Design review of an antibody Fv against a Microvirga DUF6894 protein

The binder covers a mixed surface on the DUF6894 domain-containing protein from Microvirga: one face of a helix, the strands beside it and the neighbouring loops. Leucines and aromatic side chains lie there among polar residues and accessible backbone.

Target sequence: MRYYFHLVSDQTQFLDHTGLDIPDLATAKDEVQNTLAQLRRTMDDVEDWAGWRLEVVSSEGSLLCSVSLMATVH

Starting design: VH: EVQLVESGGGLVQPGGSLRLSCAASGFTISDYVMSWVRQAPGKGLEWVATIQHVDSATYYLDSVKGRFTISRDSSKNTLYLQMNSLRAEDTAVYYCAPVVLGIPFYWGQGTLVTVSS VL: DIQMTQSPSSLSASVGDRVTITCKASQNSNGPLAWYQQKPGKAPKTLIYLIDRLKTGVPSRFSGSGSGTDFTLTISSLQPEDFATYFCLQYYGNKLTFGQGTKVEIK

A model of the two together, with the target as the first chain:
């Protein structure tokens, strides 16, 4: 299936227009965790990312998963 | 610390081939979207190719499509750019870069490719 | 496809000047936008990512702003080490699109 990974807040969206072709939602959630690890390694510490989240969206536009950039417990 | 070392550049005649390598350390290359970006002497930056890490899908600048192939070897933590049918306009410094959320945060030092007769 | 147009293509400024560089996208992509500094013979260096976020180690005199199709890099008080070429970048459709660059020279 093709899943889309958006970085969003209440005011701002960075939309994934390409997506990734991956076998299931569990693997898509692993990619969210990989993205969080990359942010911590290559950007500033995740200091004030309050309200920011990574969203997994289906090819039909359905929101399947949302993970806060601040949250380490989900 | 993140390090990227590009190599394999050199002088080659039109129609020739080169394979560029980008050896990475401090991170696992197969976890990242990886890109090649080039810069002709005295010119701006131009995206060349991208390989997605999950599905290994590849994307190319139209002018290099069919001539260049991006690939990786996870066991060597190395990204490659196979360049065939080289033209004078391919002359540039070639950089590799890991991409996070569509943004290259780290750049190697580049390797120079010169295509001239 | 998307095109990024920077202005000006070059400028002359003195130490202490406020410098403003703009990038215009040919369409609103809602894609990430970054700014880079490049000195001769060197690889680009990341200044700003996600429109307005400062990369660690970049001086606070650098700032980014904008939305939609219009984006701005500002240097509040130009320093001698800031004479360089600056590029914007936007990601769209798995393509990285760079502006043509703005050369900042000493007056």
């Amino acid at each position: 299936m093709r899943y889309y990974f958006h970085l969003v807040s209440d005011q701002t969206q960075f939309l994934d227009h390409t997506g990734l072709d991956i076998p299931d939602l569990a693997t898509a959630k692993d990619e969210v965790q990989n993205t969080l690890a990359q942010l911590r390694r290559t950007m500033d510490d995740v200091e004030d990312w309050a309200g920011w989240r990574l969203e997994v969206v289906s090819s039909e536009g359905s929101l399947l998963c949302s993970v806060s950039l601040m949250a380490t417990v989900h | 610390e993140v390090q990227l070392v590009e190599s394999g550049g050199g002088l080659v005649q039109p129609g020739g081939s080169l394979r560029l390598s980008c050896a990475a350390s401090g991170f696992t290359i197969s976890d990242y979207v990886m890109s090649w970006v080039r810069q002709a002497p005295g010119k701006g930056l131009e995206w060349v190719a991208t390989i997605q890490h999950v599905d290994s899908a590849t994307y190319y600048l139209d002018s290099v499509k069919g001539r260049f192939t991006i690939s990786r070897d996870s066991s060597k933590n190395t990204l490659y750019l196979q360049m065939n049918s080289l033209r004078a306009e391919d002359t540039a410094v070639y950089y590799c870069a890991p991409v996070v959320l569509g943004i290259p945060f780290y750049w190697g030092q580049g390797t120079l490719v010169t295509v001239s007769s | 496809d998307i095109q990024m147009t920077q202005s000006p293509s070059s400028l002359s400024a003195s130490v202490g000047d406020r410098v403003t560089i703009t990038c215009k996208a040919s369409q609103n992509s809602n894609g990430p936008l970054a700014w880079y500094q490049q000195k001769p013979g060197k690889a680009p260096k990341t200044l700003i990512y996600l429109i307005d976020r400062l990369k660690t180690g970049v001086p606070s005199r650098f700032s980014g702003s904008g939305s939609g199709t219009d984006f701005t890099l500002t240097i509040s008080s130009l320093q001698p080490e800031d004479f360089a070429t600056y590029f914007c970048l936007q990601y769209y459709g798995n393509k990285l699109t760079f502006g043509q660059g703005t050369k900042v020279e000493i007056k």

All structures and binding changes here come from computational prediction, and none is measured. Numbering runs sequentially along each chain, and residues without a heavy-chain or light-chain label belong to the target. Each trial mutates the baseline, the best design so far.

Trial 1 combines heavy-chain Y32F and V54S with light-chain S29I and R53I. In that order, the original residues touch target Gln38, Leu20 and Ile22, His17, and Trp49. The variant is predicted to bind far worse. It has no reliable placement, so contacts cannot explain the loss, although serine may cover Leu20 and Ile22 too poorly.

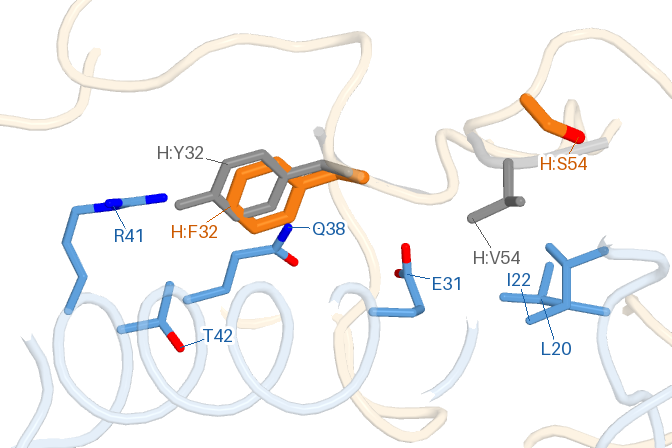
Heavy-chain Y32F and V54S near target Leu20, Ile22 and Gln38, with old side chains gray, new ones orange and target residues blue. Only one of the repeated predictions is pictured each time, with dashes for its possible hydrogen bonds; the text goes by what most predictions agree on, which may be fewer bonds.

Trial 2 makes heavy-chain F105Y, at a contact with Thr42 and Met43, plus light-chain S29G, N30S and L50F. The old serine and asparagine hydrogen-bond through their backbones to His17 and Leu15, and the leucine meets Leu7, Phe14 and Trp49. Basically, predicted binding goes nowhere. The new tyrosine loses Met43, while the phenylalanine adds Leu39. Both backbone bonds survive, presumably because they depend little on the side chains.

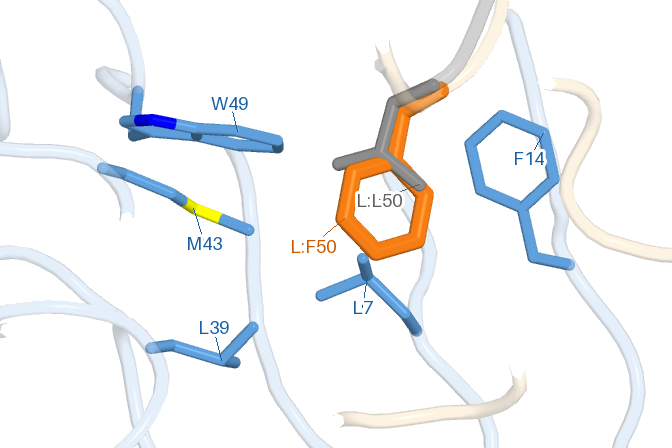
Light-chain L50F among target Leu7, Phe14, Leu39 and Trp49.

Trial 3 makes heavy-chain F27W, Y32P and L101M. The phenylalanine grazes Arg41, the tyrosine rests on Gln38, and the leucine sits against Leu7, Thr35 and Leu39. Afterwards, the binder is expected to hold on about as tightly as the baseline. Tryptophan lies against Gln38 and Arg41 and methionine adds Leu54, but proline scarcely reaches Gln38 and contacts with Met43 disappear. The gains and losses may cancel.

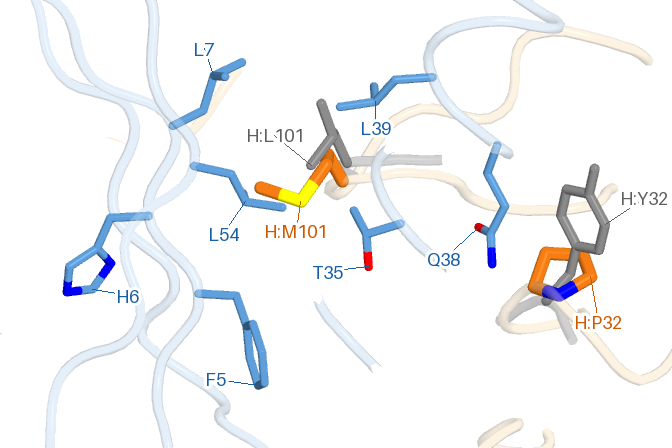
Heavy-chain L101M and Y32P with target Leu7, Thr35, Gln38, Leu39 and Leu54.

Trial 4 joins heavy-chain G26D and Y32L to light-chain P32M and R53M. The glycine backbone bonds to Arg41, and the others touch Gln38, Phe14 and Trp49 respectively. The model suggests that affinity ends up far lower than before. No dependable complex emerges. Replacing glycine and proline could reshape their loops, but no single mutation can be blamed.

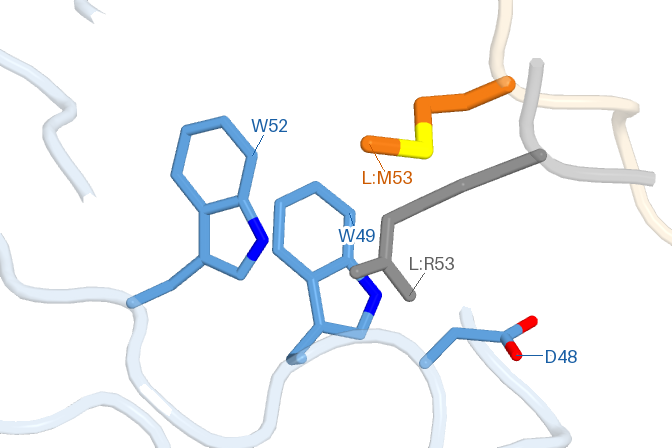
Light-chain R53M beside target Asp48, Trp49 and Trp52.

Trial 5 tests light-chain R53K alone, where arginine lies against Trp49. With it, the modelled association seems to hold. Lysine keeps Trp49, reaches Trp52 and bonds to the Asp48 backbone, while heavy-chain Tyr106 loses its bond to the Arg41 backbone. Either long, positive side chain apparently suits this aromatic patch.

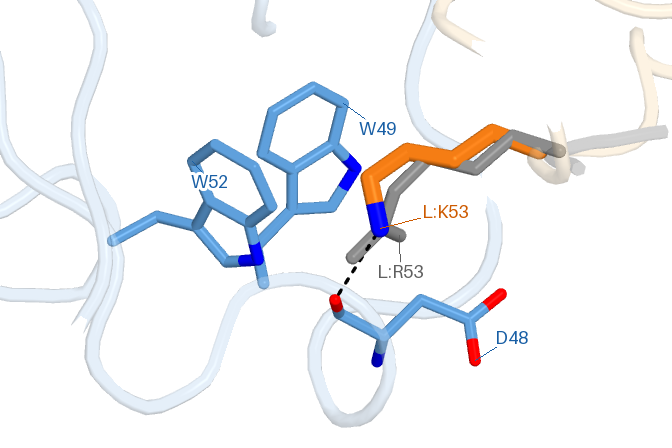
Light-chain R53K beside target Asp48, Trp49 and Trp52.

Trial 6 combines heavy-chain D55W and V100L with light-chain L50H and L54V. The aspartate skims Arg2, Leu20 and Asp21, and the valine meets Gln38, Leu39 and Thr42. Light-chain Leu50 covers Leu7, Phe14 and Trp49, whereas light-chain Leu54 has no lasting contact. The variant is predicted to bind much worse, and its position is too uncertain to show why. Crowding by tryptophan, or a polar histidine on a nonpolar patch, could contribute.

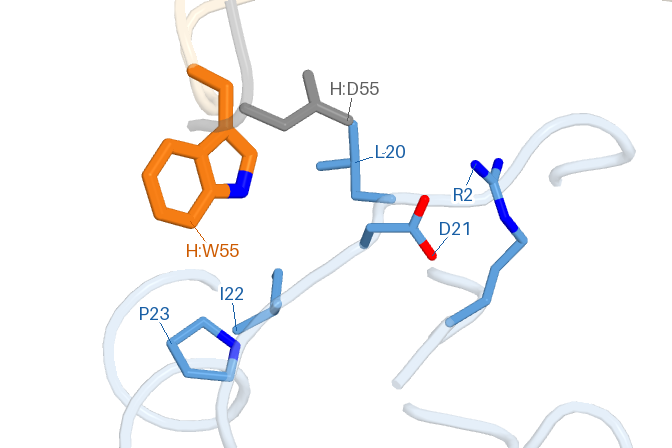
Heavy-chain D55W near target Arg2, Leu20 and Asp21.

Trial 7 makes heavy-chain L101S and F105Y with light-chain L50I. The two leucines together cover Leu7, Phe14, Thr35, Leu39 and Trp49, and the phenylalanine meets Thr42 and Met43. These mutations push predicted binding sharply downward, leaving no trustworthy contacts to inspect. Since trial 2 tolerates the same tyrosine, suspicion falls on the leucine replacements, particularly a small polar serine facing hydrophobic residues.

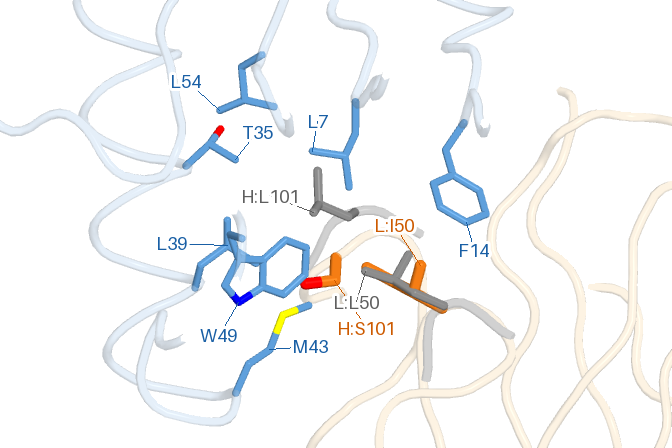
Heavy-chain L101S and light-chain L50I, laid onto the baseline pose, near target Leu7, Phe14, Leu39 and Trp49.

Trial 8 tests heavy-chain V100I alone, where valine meets Gln38, Leu39 and Thr42 on the helix. Afterwards, the binder is expected to hold on more tightly than the baseline, and the mutation is carried forward. Isoleucine keeps only Gln38 and Leu39, and heavy-chain Phe105 and Tyr106 also shed contacts. However, light-chain Tyr91 and Asn94 gain hydrogen bonds to Thr18, and light-chain Thr56 gains one to the Thr42 backbone. The benefit may therefore come from a shift in how the whole Fv sits.

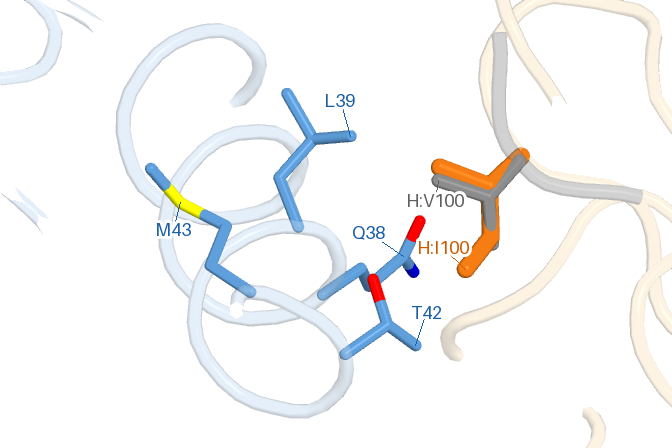
Heavy-chain V100I with target Gln38, Leu39, Thr42 and Met43.

Trial 9 combines heavy-chain H53N with light-chain N30V, G31W and P32F. The histidine bonds to Glu31 and Asn34, the asparagine pairs with the Leu15 backbone, the glycine brushes Phe14, and the proline rests on it. The model suggests that this leaves affinity far lower. The binding geometry is unresolved, but two adjacent aromatic rings may overfill or distort the light-chain loop.

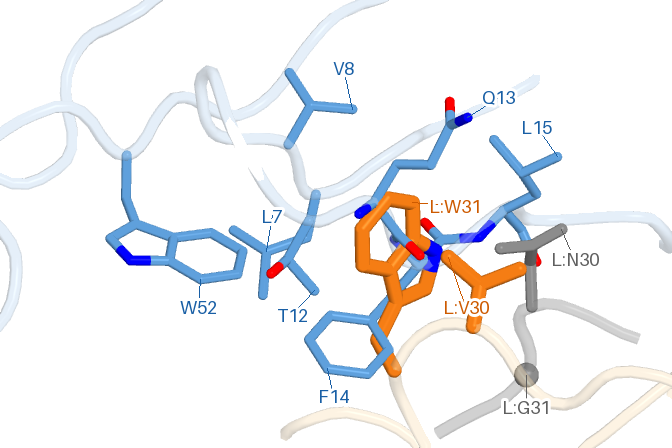
Light-chain G31W and N30V, laid onto the baseline pose, near target Gln13, Phe14 and Leu15.

Trial 10 repeats light-chain R53K on the current baseline, where arginine touches Trp49 and bonds to the Asp48 backbone. The computed association seems to hold. Lysine keeps both interactions, which probably explains the tie. Elsewhere, hydrogen bonds rearrange around Thr18 and Thr42, and light-chain Asn30 loses its backbone bond to Leu15 without evident net cost.

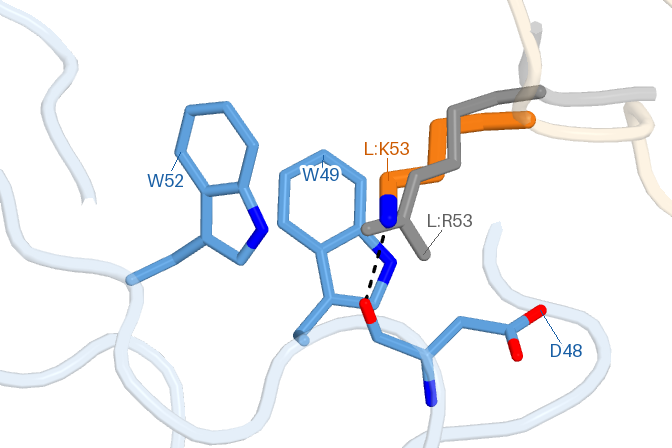
Light-chain R53K with target Asp48, Trp49 and Trp52.

Trial 11 makes heavy-chain F105V and light-chain S29T, N30Y and R53K. The old residues engage Thr42, His17, Leu15, and Asp48 with Trp49, respectively. By prediction, the variant binds about equally well. All those contacts persist, lysine adds Trp52, and heavy-chain Leu101 picks up Leu7. The contact with Thr42 apparently does not require an aromatic ring.

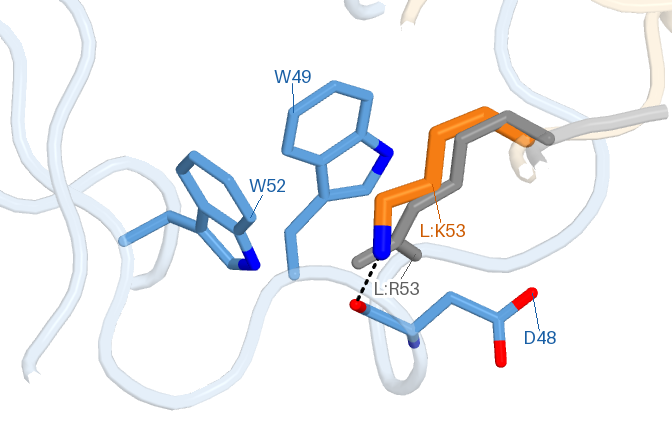
Light-chain R53K next to target Asp48, Trp49 and Trp52.

Trial 12 combines heavy-chain H53N with light-chain S29T, R53K and N94S. The histidine bonds to Glu31 and Asn34, and the others engage His17, Asp48 with Trp49, and Thr18. Together they push predicted binding upward, and all four enter the baseline. The new asparagine keeps the Glu31 bond, threonine only skims His17, and lysine preserves arginine's contacts. Serine bonds to Thr18 through both backbone and side chain, a plausible source of the gain, although nothing isolates it.

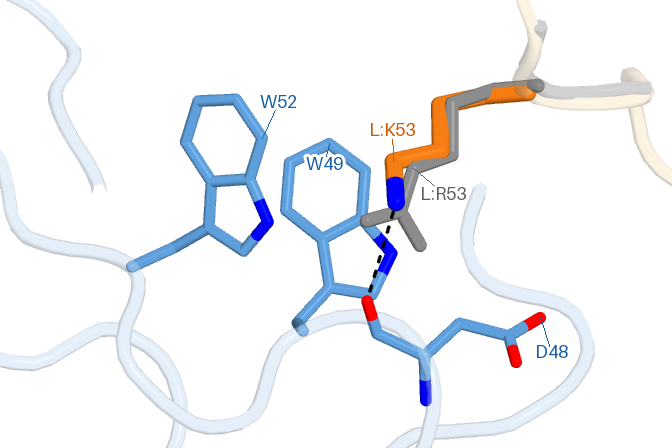
Light-chain R53K facing target Asp48, Trp49 and Trp52.

Trial 13 makes heavy-chain N53Q, D55N and I100T. The asparagine bonds to Glu31, the aspartate bonds to the Asp21 backbone, and the isoleucine touches Gln38 and Leu39. Afterwards, the binder is expected to grip more tightly than the baseline, so all three are kept. Those contacts remain, while glutamine also lies against Leu20 and Glu31 and threonine adds a hydrogen bond to Gln38. Nearby, heavy-chain Gln52 gains a bond to the Gly19 backbone, although heavy-chain Val54 loses Leu20 and Glu31. Better polar pairing and less negative charge beside Asp21 may both help.

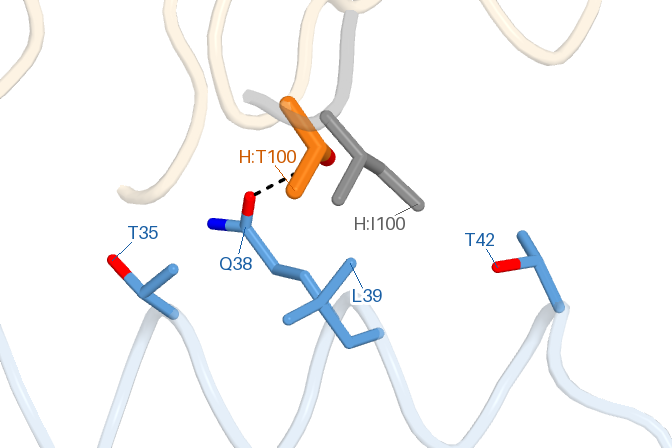
Heavy-chain I100T with target Thr35, Gln38, Leu39 and Thr42.

Trial 14 makes the reversion light-chain K53R, where lysine now touches only Trp49. The model suggests that affinity stays where it was, and the baseline keeps lysine. Arginine retains Trp49 and restores the bond to the Asp48 backbone, so that bond seems to add little.

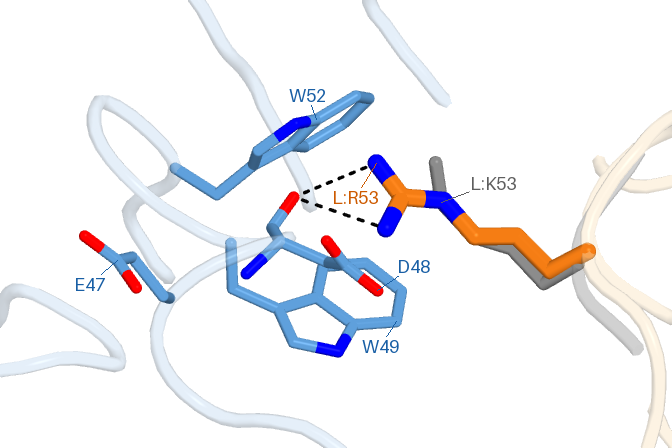
Light-chain K53R near target Glu47, Asp48, Trp49 and Trp52.

Trial 15 combines heavy-chain N55D, T100I and F105V with light-chain N30G. The old residues contact Asp21, Gln38 with Leu39, Thr42, and Leu15, respectively. The modelled association seems to deteriorate. Aspartate keeps the Asp21 bond and valine keeps Thr42, but isoleucine cannot supply the hydroxyl bond to Gln38. Glycine loses the pairing with Leu15, and light-chain backbone bonds to His17 and Thr18 also go. A looser loop, the missing hydroxyl or the restored charge could each be responsible.

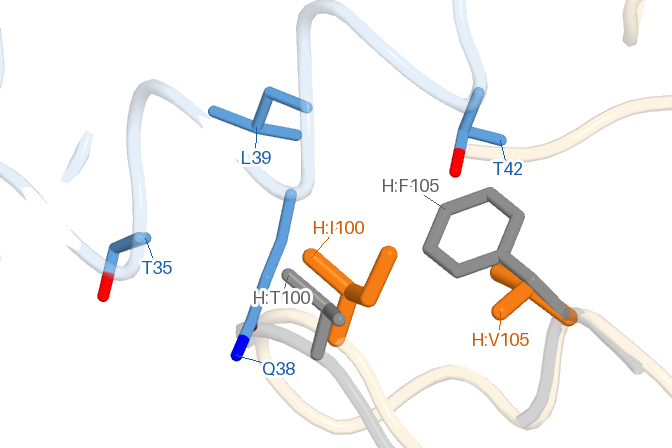
Heavy-chain T100I and F105V with target Gln38, Leu39 and Thr42.

Trial 16 makes heavy-chain F27Y, Y59G and Y106F. The phenylalanine grazes Arg41, and the tyrosines rest on Thr18 and Thr42. The variant is predicted to bind worse. Both swapped rings keep their contacts, whereas glycine no longer reaches Thr18. That loss may matter, but the same contact disappears in trials 10 and 12 without a net penalty, so added loop flexibility is another candidate.

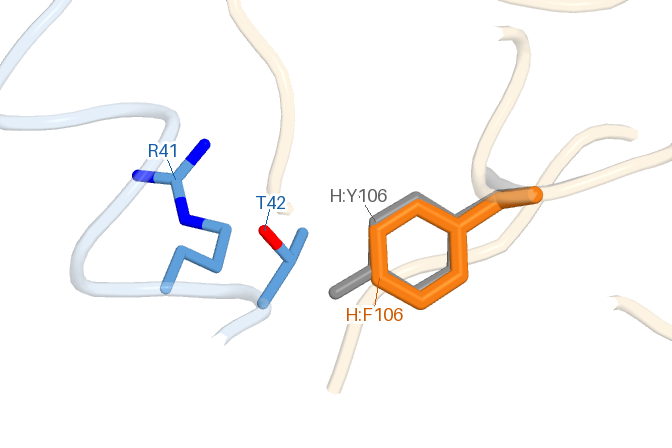
Heavy-chain Y106F beside target Arg41 and Thr42.

The best design is the one from trial 13, with a confidently modelled interface and far better predicted binding than the start. Its net mutations are heavy-chain H53Q, D55N and V100T and light-chain S29T, R53K and N94S.

Final design: VH: EVQLVESGGGLVQPGGSLRLSCAASGFTISDYVMSWVRQAPGKGLEWVATIQQVNSATYYLDSVKGRFTISRDSSKNTLYLQMNSLRAEDTAVYYCAPVTLGIPFYWGQGTLVTVSS VL: DIQMTQSPSSLSASVGDRVTITCKASQNTNGPLAWYQQKPGKAPKTLIYLIDKLKTGVPSRFSGSGSGTDFTLTISSLQPEDFATYFCLQYYGSKLTFGQGTKVEIK

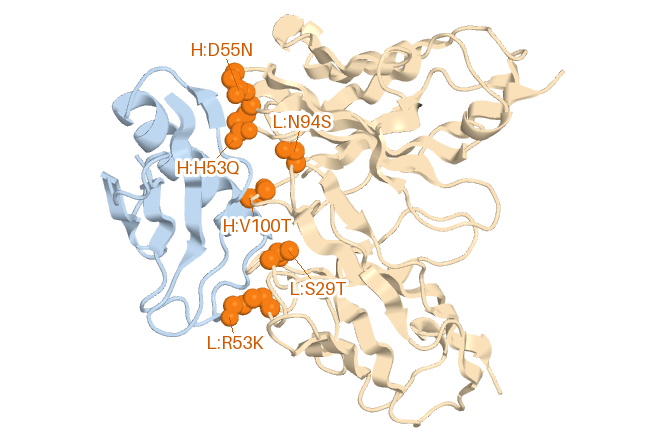
The final complex, with the target pale blue, the binder pale orange and side chains that differ from the start as orange spheres.

The predictions favor a hydrophobic centre with hydrogen bonds around it. Heavy-chain position 101 suits leucine or methionine against Leu7, Thr35 and Leu39, and light-chain position 50 suits leucine or phenylalanine against Phe14 and Trp49. At heavy-chain position 100 they favor a beta-branched residue: isoleucine improves on valine by itself, and threonine adds a bond to Gln38 in the best combination. That design also places neutral amides at heavy-chain positions 53 and 55, facing Glu31 and Asp21, and a small hydroxyl at light-chain position 94, facing Thr18. Lysine and arginine serve about equally at light-chain position 53, beside Trp49.

The cautions are less certain, because every predicted loss involves several mutations. The predictions argue against polar replacements for heavy-chain Val54, heavy-chain Leu101 or light-chain Leu50, and against bulky ones for light-chain Gly31 and Pro32. They also favor keeping heavy-chain Gly26 and avoiding new glycines at light-chain position 30 and heavy-chain position 59.